Scientist: The target is an ATPase AAA-type core domain-containing protein from Pseudomonas: MTIPTPRSCLVHGPQGCGKTTNSKAIAKALGLAHVLDSWTPGQATPLLNTLVLTNAFEPNWHFKGRVLSFDQAMQLVDQQVAQP

The starting antibody Fv, numbered sequentially along each chain, is: VH: EVQLVQSGAEVKKPGSSVKVSCKASGGTSNIYTVSWVRQAPGQGLEWMGGILVFVYSVNYAQKFQGRVTITADESTSTAYMELSSLRSEDTAVYYCARQDLLSPNPYPSWGQGTLVTVSS VL: NFMLTQPHSVSESPGKTVTISCTRSSGSITSLAVYWYQQRPGSAPTTVIYRNSNRPSGVPDRFSGSIDSSSNSASLTISGLKTEDEADYYCQSFDDTNLTEVFGGGTKLTVL

Structure prediction before any mutation:
Amino acid sequence: MTIPTPRSCLVHGPQGCGKTTNSKAIAKALGLAHVLDSWTPGQATPLLNTLVLTNAFEPNWHFKGRVLSFDQAMQLVDQQVAQP
Amino acid sequence: EVQLVQSGAEVKKPGSSVKVSCKASGGTSNIYTVSWVRQAPGQGLEWMGGILVFVYSVNYAQKFQGRVTITADESTSTAYMELSSLRSEDTAVYYCARQDLLSPNPYPSWGQGTLVTVSS
Amino acid sequence: NFMLTQPHSVSESPGKTVTISCTRSSGSITSLAVYWYQQRPGSAPTTVIYRNSNRPSGVPDRFSGSIDSSSNSASLTISGLKTEDEADYYCQSFDDTNLTEVFGGGTKLTVL
């Protein structure tokens, strides 16, 4: 039985919040194989298997699919990682 | 708090398949995991696989790869586990466990279990 | 893959304290969160500790979880033991290399 390809997820937060540093942990927590850093509205939007990182996300839904803030993404990581 | 109700007990013949459902009710999030864990008589808990429903990311324990299929229907808050090519050693209670990830209660809740008996 | 090893059984008298260990065979116990489940006879498991040391609402504060990096183990400590604490206890962690969950073998707690 083959495993279905997961949907892509966009993670947004201000520059310097830790998106790039934590990108591997976030991708693992979501089960996503690829990371697209520094995405901006108007670029191609990968629909599958990609963690998309952006500083510039706005609530007007430029990215179709699943969207998380950086803080929400780190909460997903935390279910697997011990809290300080 | 999330509450999980699983489908009823099943008696199956070797070589057949079983599909167990796990329906959630209560304070639900759209970002959650469902894990499937079985327990053979007198034995410990054995993880089979799980799904992160938000992105539909599915992972299986290597032991069950190729025989297990985990799916979810977000519209009914129901997850499913299907185990094929059943053998007598698959006789067990099958549990689902759901963890709502952006919730004040971010810990697993467990279903009541589903006894699957595989016999000739 | 790594294993989580628990003692097969522990026993202790009512009112006393028991500690159940959960030792990780390779890699660090501190790398990923540990959960603890209680399973009374004939019942489904319930979560008693999540993310190493947090208690779900309704779990008595006499249940506590801890991590010891020097022994590469997690522990569940139950103080003020009651007969109702007699159950099987399982630890669980994650393997982020294989993207799997790992359960300990379970510990039967007898309260006599």

Colleague: All structures and binding effects here come from computation, not experiment.

Scientist: What happens with heavy-chain Ile31 to Trp plus light-chain Ala33 to Thr?

Colleague: Predicted affinity decreases sharply. Ile31 rests against target Leu76, and Ala33 shares a backbone hydrogen bond with target Gln80. The mutant has no reliable modelled position, so contacts cannot show which swap is responsible.

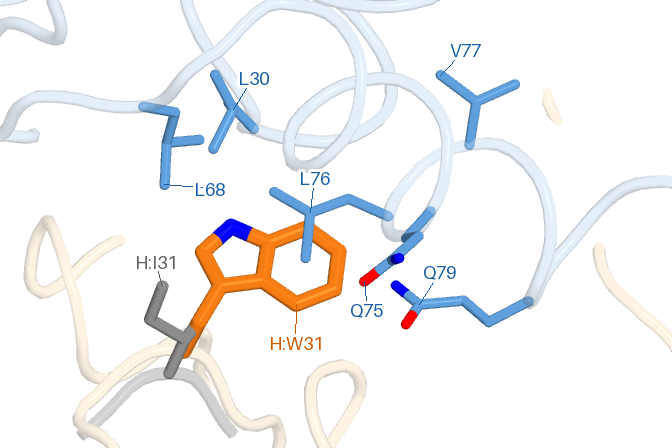
Heavy-chain Ile31 to Trp overlaid on the earlier pose, with the old side chain gray, the new one orange and target residues, including Leu76, blue. Dashes in these pictures mark polar contacts in a single prediction; some don't hold up in repeat predictions, and the text doesn't count them.

Scientist: And heavy-chain Leu52 to Met with Phe54 to Lys?

Colleague: That is a far poorer predicted binder, and its placement is uncertain. Leu52 normally meets target Leu30, while Phe54 lies against target Arg66 and Leu68. A positive charge beside Arg66 may be unwelcome, though neither swap is isolated.

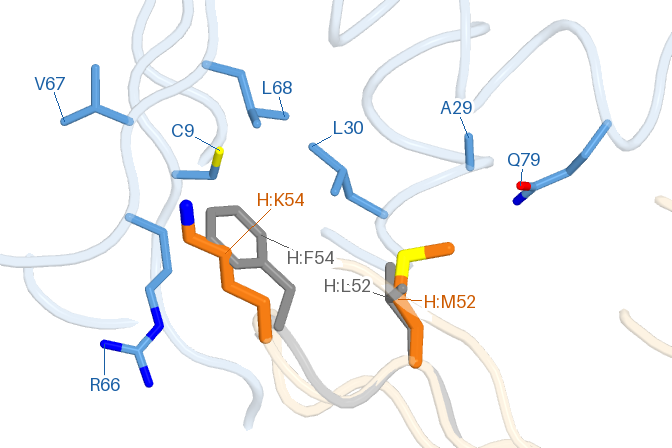
Heavy-chain Leu52 to Met and Phe54 to Lys overlaid on the earlier pose, near target Leu30, Arg66 and Leu68.

Scientist: How about heavy-chain Tyr56 to Gly with light-chain Ala33 to Tyr?

Colleague: The pair is predicted to be very harmful. Glycine removes the ring touching target Pro4 and Arg7 and may loosen CDR-H2, while tyrosine adds bulk near target Gln80. Without a dependable structure, either could be responsible.

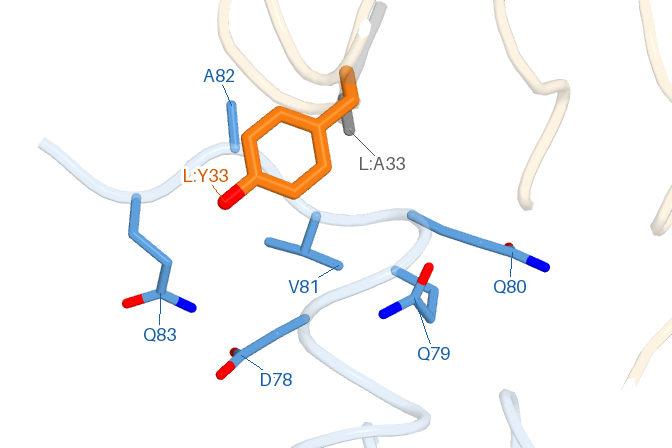
Light-chain Ala33 to Tyr beside target Asp78 through Gln83.

Scientist: What does light-chain Leu99 to Arg do?

Colleague: The modelled interface improves, making this mutant the current lead. Leucine only grazes target Lys28. Arginine hydrogen-bonds to the backbone of target Lys28 and Ala29 and touches Gly31, so its length and donor groups seem to suit the carbonyls at this helix end.

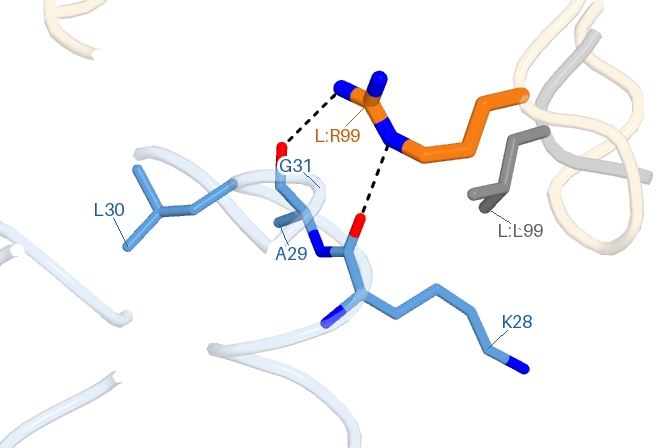
Light-chain Leu99 to Arg near target Lys28, Ala29 and Gly31.

Scientist: Building on that, what about light-chain Leu32 to Met and Ala33 to Tyr?

Colleague: Predicted affinity increases, and both swaps join the current lead. Methionine keeps leucine's contact with target Gln80. Tyrosine trades alanine's backbone bond to Gln80 for hydrogen bonds to the backbone of target Asp78 and Val81, and lies along Gln79 through Ala82. That broader coverage may explain the gain, though the swaps come together. It also casts suspicion on heavy-chain Gly56 in the earlier pairing.

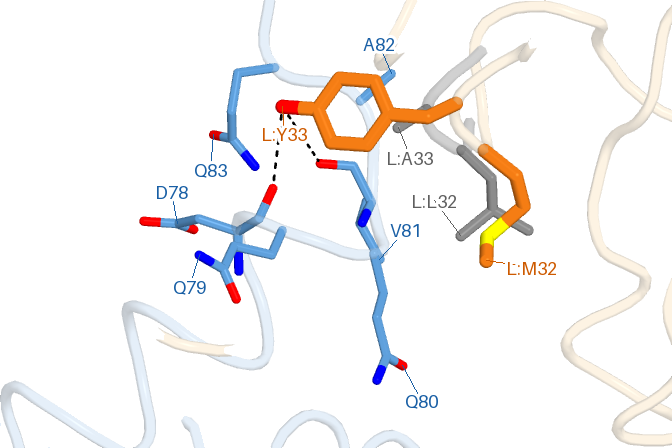
Light-chain Leu32 to Met and Ala33 to Tyr alongside target Asp78 through Gln83.

Scientist: And heavy-chain Pro106 to Asn with light-chain Met32 to Gln?

Colleague: They are predicted to be harmless, without displacing the current lead. Asn106 replaces proline's packing against target Gln79 with a hydrogen bond. Gln32 gives up target Gln80 and only brushes Val81 and Ala82.

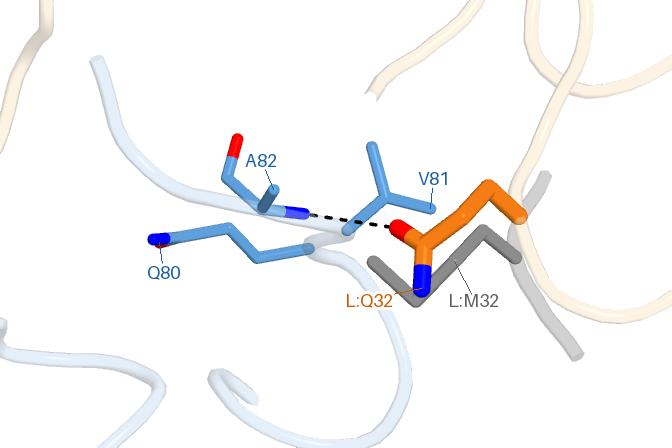
Light-chain Met32 to Gln near target Gln80, Val81 and Ala82.

Scientist: How does heavy-chain Tyr56 to Leu fare?

Colleague: Predicted affinity holds steady, so tyrosine stays. Leucine loses target Pro4 and skims Pro6 and Arg7, while heavy-chain Ser57 gains a hydrogen bond to the backbone of target Leu30. The ring appears dispensable, perhaps because neighbours compensate.

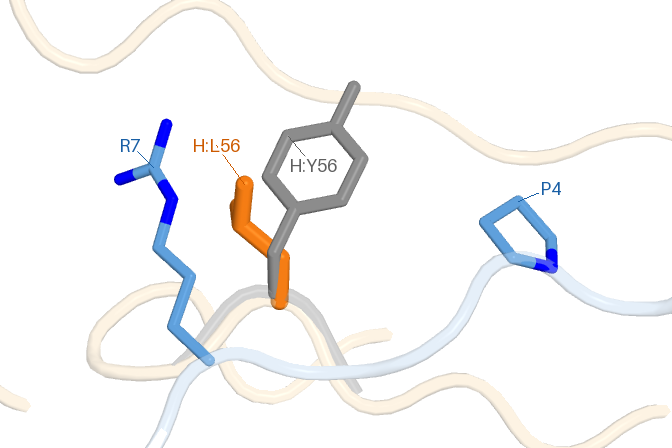
Heavy-chain Tyr56 to Leu beside target Pro4 and Arg7.

Scientist: What about heavy-chain Val55 to Met?

Colleague: It is predicted to impair binding severely. The backbone hydrogen bond with target Arg7 survives, and methionine adds contacts with target Cys9, Leu30, Leu32 and Arg66, although heavy-chain Phe54 loses touch with Cys9. The contacts don't readily explain so large a drop; crowding is one possibility.

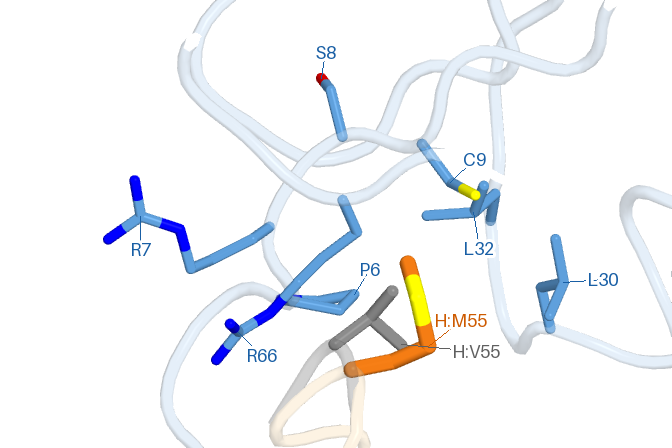
Heavy-chain Val55 to Met among target Arg7, Cys9, Leu30, Leu32 and Arg66.

Scientist: And light-chain Met32 to Gln alone?

Colleague: Predicted binding is essentially unchanged, and methionine remains. Glutamine only grazes target Gln80 and Ala82, suggesting that methionine's packing on Gln80 contributes little.

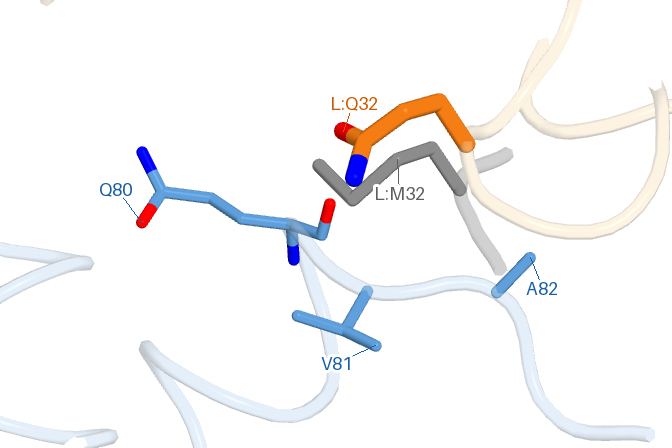
Light-chain Met32 to Gln with target Gln80 through Ala82.

Scientist: What comes of heavy-chain Ile31 to Val with Ser103 to Thr?

Colleague: This mutant is a better predicted binder and becomes the current lead. Valine, like isoleucine in the preceding lead, scarcely reaches target Leu68 and Leu76. Thr103 makes a backbone hydrogen bond to target Gln79, which serine merely brushes. Its branched side chain may steady CDR-H3, but neither swap can take sole credit.

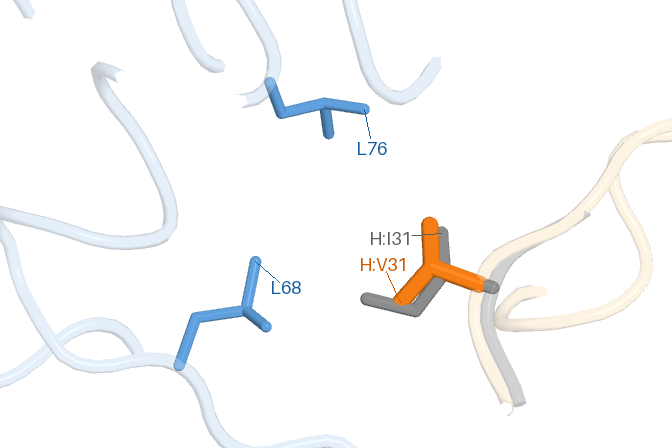
Heavy-chain Ile31 to Val near target Leu68 and Leu76.

Scientist: How about light-chain Asp96 to Gln?

Colleague: The swap is predicted to be harmless, but isn't kept. Glutamine still rests against target Lys28 without aspartate's salt bridge, so that charge pairing looks optional.

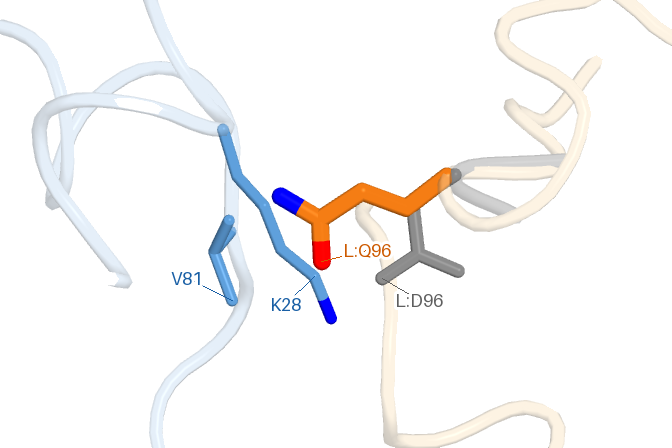
Light-chain Asp96 to Gln beside target Lys28 and Val81.

Scientist: And heavy-chain Val55 to Trp with light-chain Met32 to Tyr?

Colleague: The modelled interface deteriorates badly, leaving no trustworthy placement. In the current lead, Val55 pairs its backbone with target Arg7, and Met32 touches target Val81. Given methionine's result at position 55, I suspect tryptophan is too bulky.

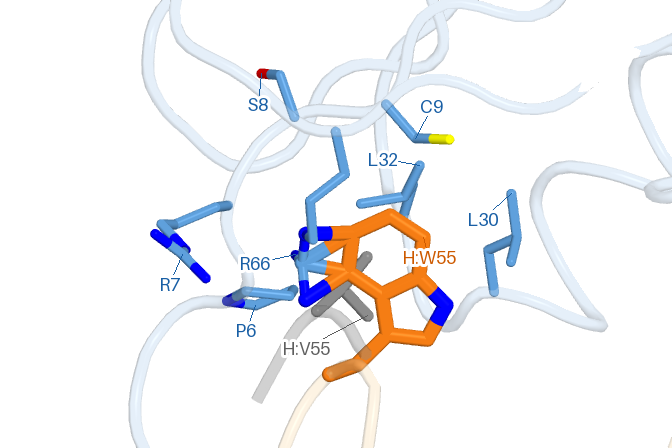
Heavy-chain Val55 to Trp among target Arg7, Cys9, Leu30 and Arg66.

Scientist: What about heavy-chain Leu102 to Asp with light-chain Met32 to Ser?

Colleague: Predicted affinity decreases steeply. Leu102 lies along the target helix at Gln72, Gln75 and Leu76, with a backbone hydrogen bond to Gln79; aspartate hardly engages it. Ser32 also loses target Val81. Putting a charge where a nonpolar side chain covers the helix is the likelier cause, though it isn't isolated.

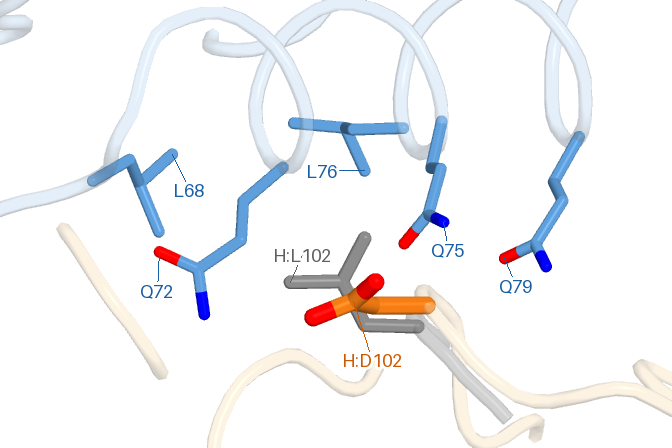
Heavy-chain Leu102 to Asp near target Gln72, Gln75, Leu76 and Gln79.

Scientist: What if we return light-chain Met32 to Leu?

Colleague: It is an equally good predicted binder, so the current lead stands. Both side chains touch target Val81. This points to light-chain Tyr33 as the source of the earlier paired gain.

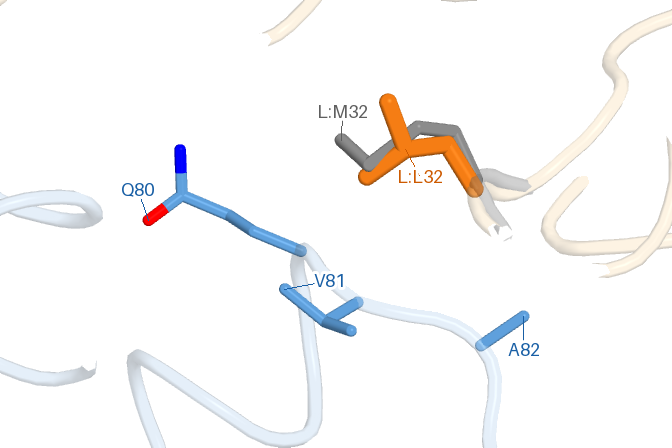
Light-chain Met32 to Leu beside target Gln80, Val81 and Ala82.

Scientist: And heavy-chain Val31 to Gly with Phe54 to His?

Colleague: Together they are predicted to be very harmful. Glycine loses valine's faint contact with target Leu68 and Leu76, while histidine keeps target Arg66 and Leu68 but loses Cys9. The backbone bonds from heavy-chain Leu102 and Thr103 to target Gln79 also disappear. A more polar ring, a looser CDR-H1 or both could be responsible.

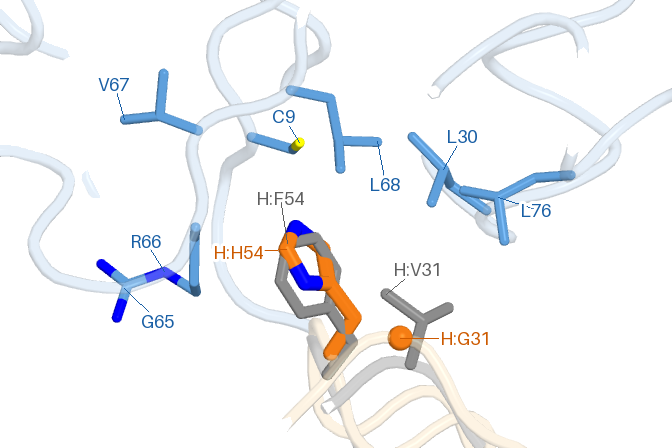
Heavy-chain Val31 to Gly and Phe54 to His near target Cys9, Arg66, Leu68 and Leu76.

Scientist: How does heavy-chain Val31 to Tyr fare with light-chain Arg99 to Val?

Colleague: That mutant is a much poorer predicted binder. Tyr31 reaches target Leu68 more fully, but Val99 loses arginine's bond to the backbone of target Lys28 and makes no lasting contact. Losing arginine probably matters, although tyrosine's bulk may hurt too.

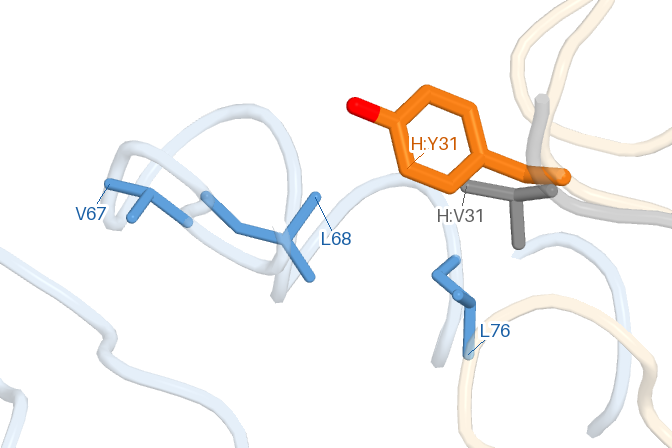
Heavy-chain Val31 to Tyr near target Val67, Leu68 and Leu76.

Scientist: What does light-chain Ser31 to Asp do?

Colleague: Predicted affinity stays level, and serine is retained. Either residue only skims target Val81 and Ala82, so the charge probably remains exposed to water.

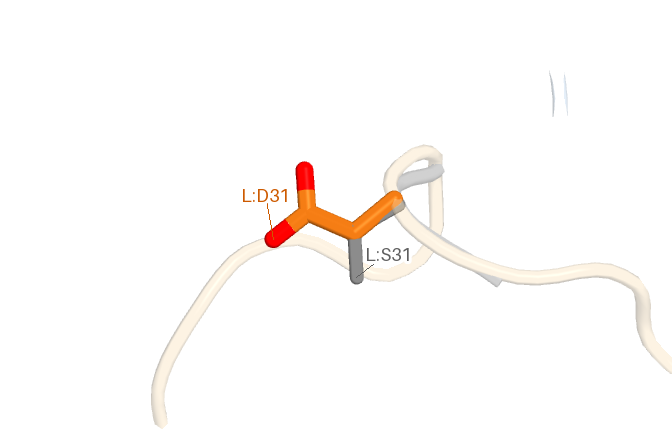
Light-chain Ser31 to Asp, with no target residue close enough to draw.

Scientist: And light-chain Met32 to Tyr alone?

Colleague: It is predicted to be harmless, with no gain to keep. Tyrosine leaves target Val81 and just brushes Ala82. Light-chain Asn98 gains a bond to the backbone of target Gln80, while light-chain Tyr33 loses its bond to Val81 and light-chain Asp96 its salt bridge. This tolerance implicates heavy-chain Trp55 in the earlier pairing.

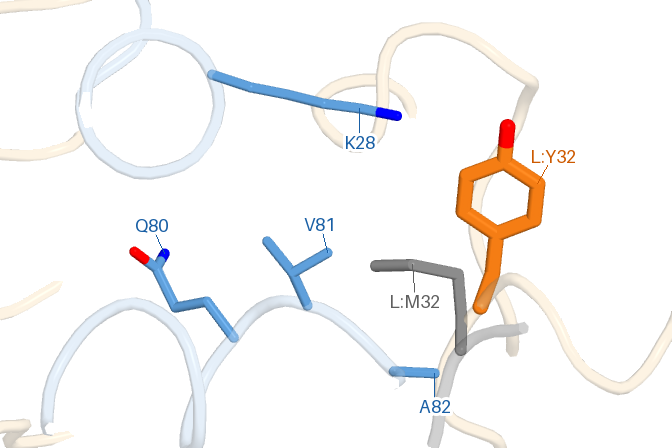
Light-chain Met32 to Tyr near target Lys28 and Gln80 through Ala82.

Scientist: Which design comes out best overall?

Colleague: The one with heavy-chain Val31 and Thr103 and light-chain Met32, Tyr33 and Arg99. It is a far better predicted binder than the start, with a confidently modelled interface: VH: EVQLVQSGAEVKKPGSSVKVSCKASGGTSNVYTVSWVRQAPGQGLEWMGGILVFVYSVNYAQKFQGRVTITADESTSTAYMELSSLRSEDTAVYYCARQDLLTPNPYPSWGQGTLVTVSS VL: NFMLTQPHSVSESPGKTVTISCTRSSGSITSMYVYWYQQRPGSAPTTVIYRNSNRPSGVPDRFSGSIDSSSNSASLTISGLKTEDEADYYCQSFDDTNRTEVFGGGTKLTVL

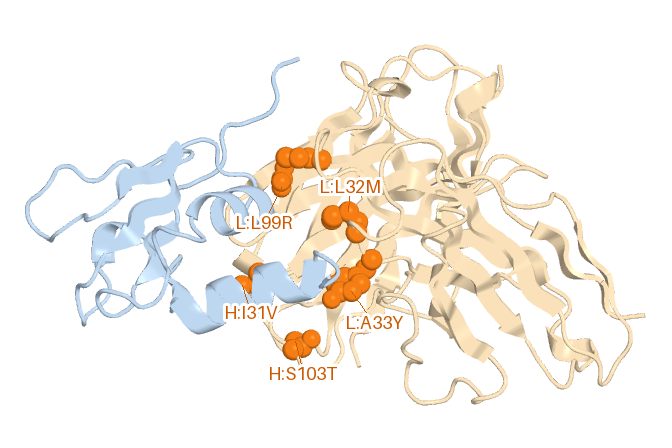
The whole final complex, with the target pale blue, the binder pale orange and side chains that differ from the start as orange spheres.

Scientist: So what does this target want from a binder?

Colleague: The predictions favor nonpolar packing combined with hydrogen bonds to the target's backbone. On the heavy chain, that means Leu52 against target Leu30, Phe54 against target Cys9, Arg66 and Leu68, and a compact Val55 backbone-paired with target Arg7. Heavy-chain Leu101 and Leu102 cover the helix around target Leu76, while the backbones of Leu102 and Thr103 hold target Gln79. On the light chain, they favor long side chains that donate hydrogen bonds: Tyr33 to target Asp78 and Val81, and Arg99 to target Lys28.

Light-chain positions 31, 32 and 96 appear tolerant, as does heavy-chain 56 to leucine. The predictions argue most directly against a larger residue at heavy-chain 55, even one that adds contacts. Less certainly, because those swaps come paired, they disfavor lysine or histidine at heavy-chain 54, aspartate at 102, glycine at 56, and glycine or large aromatics at heavy-chain 31.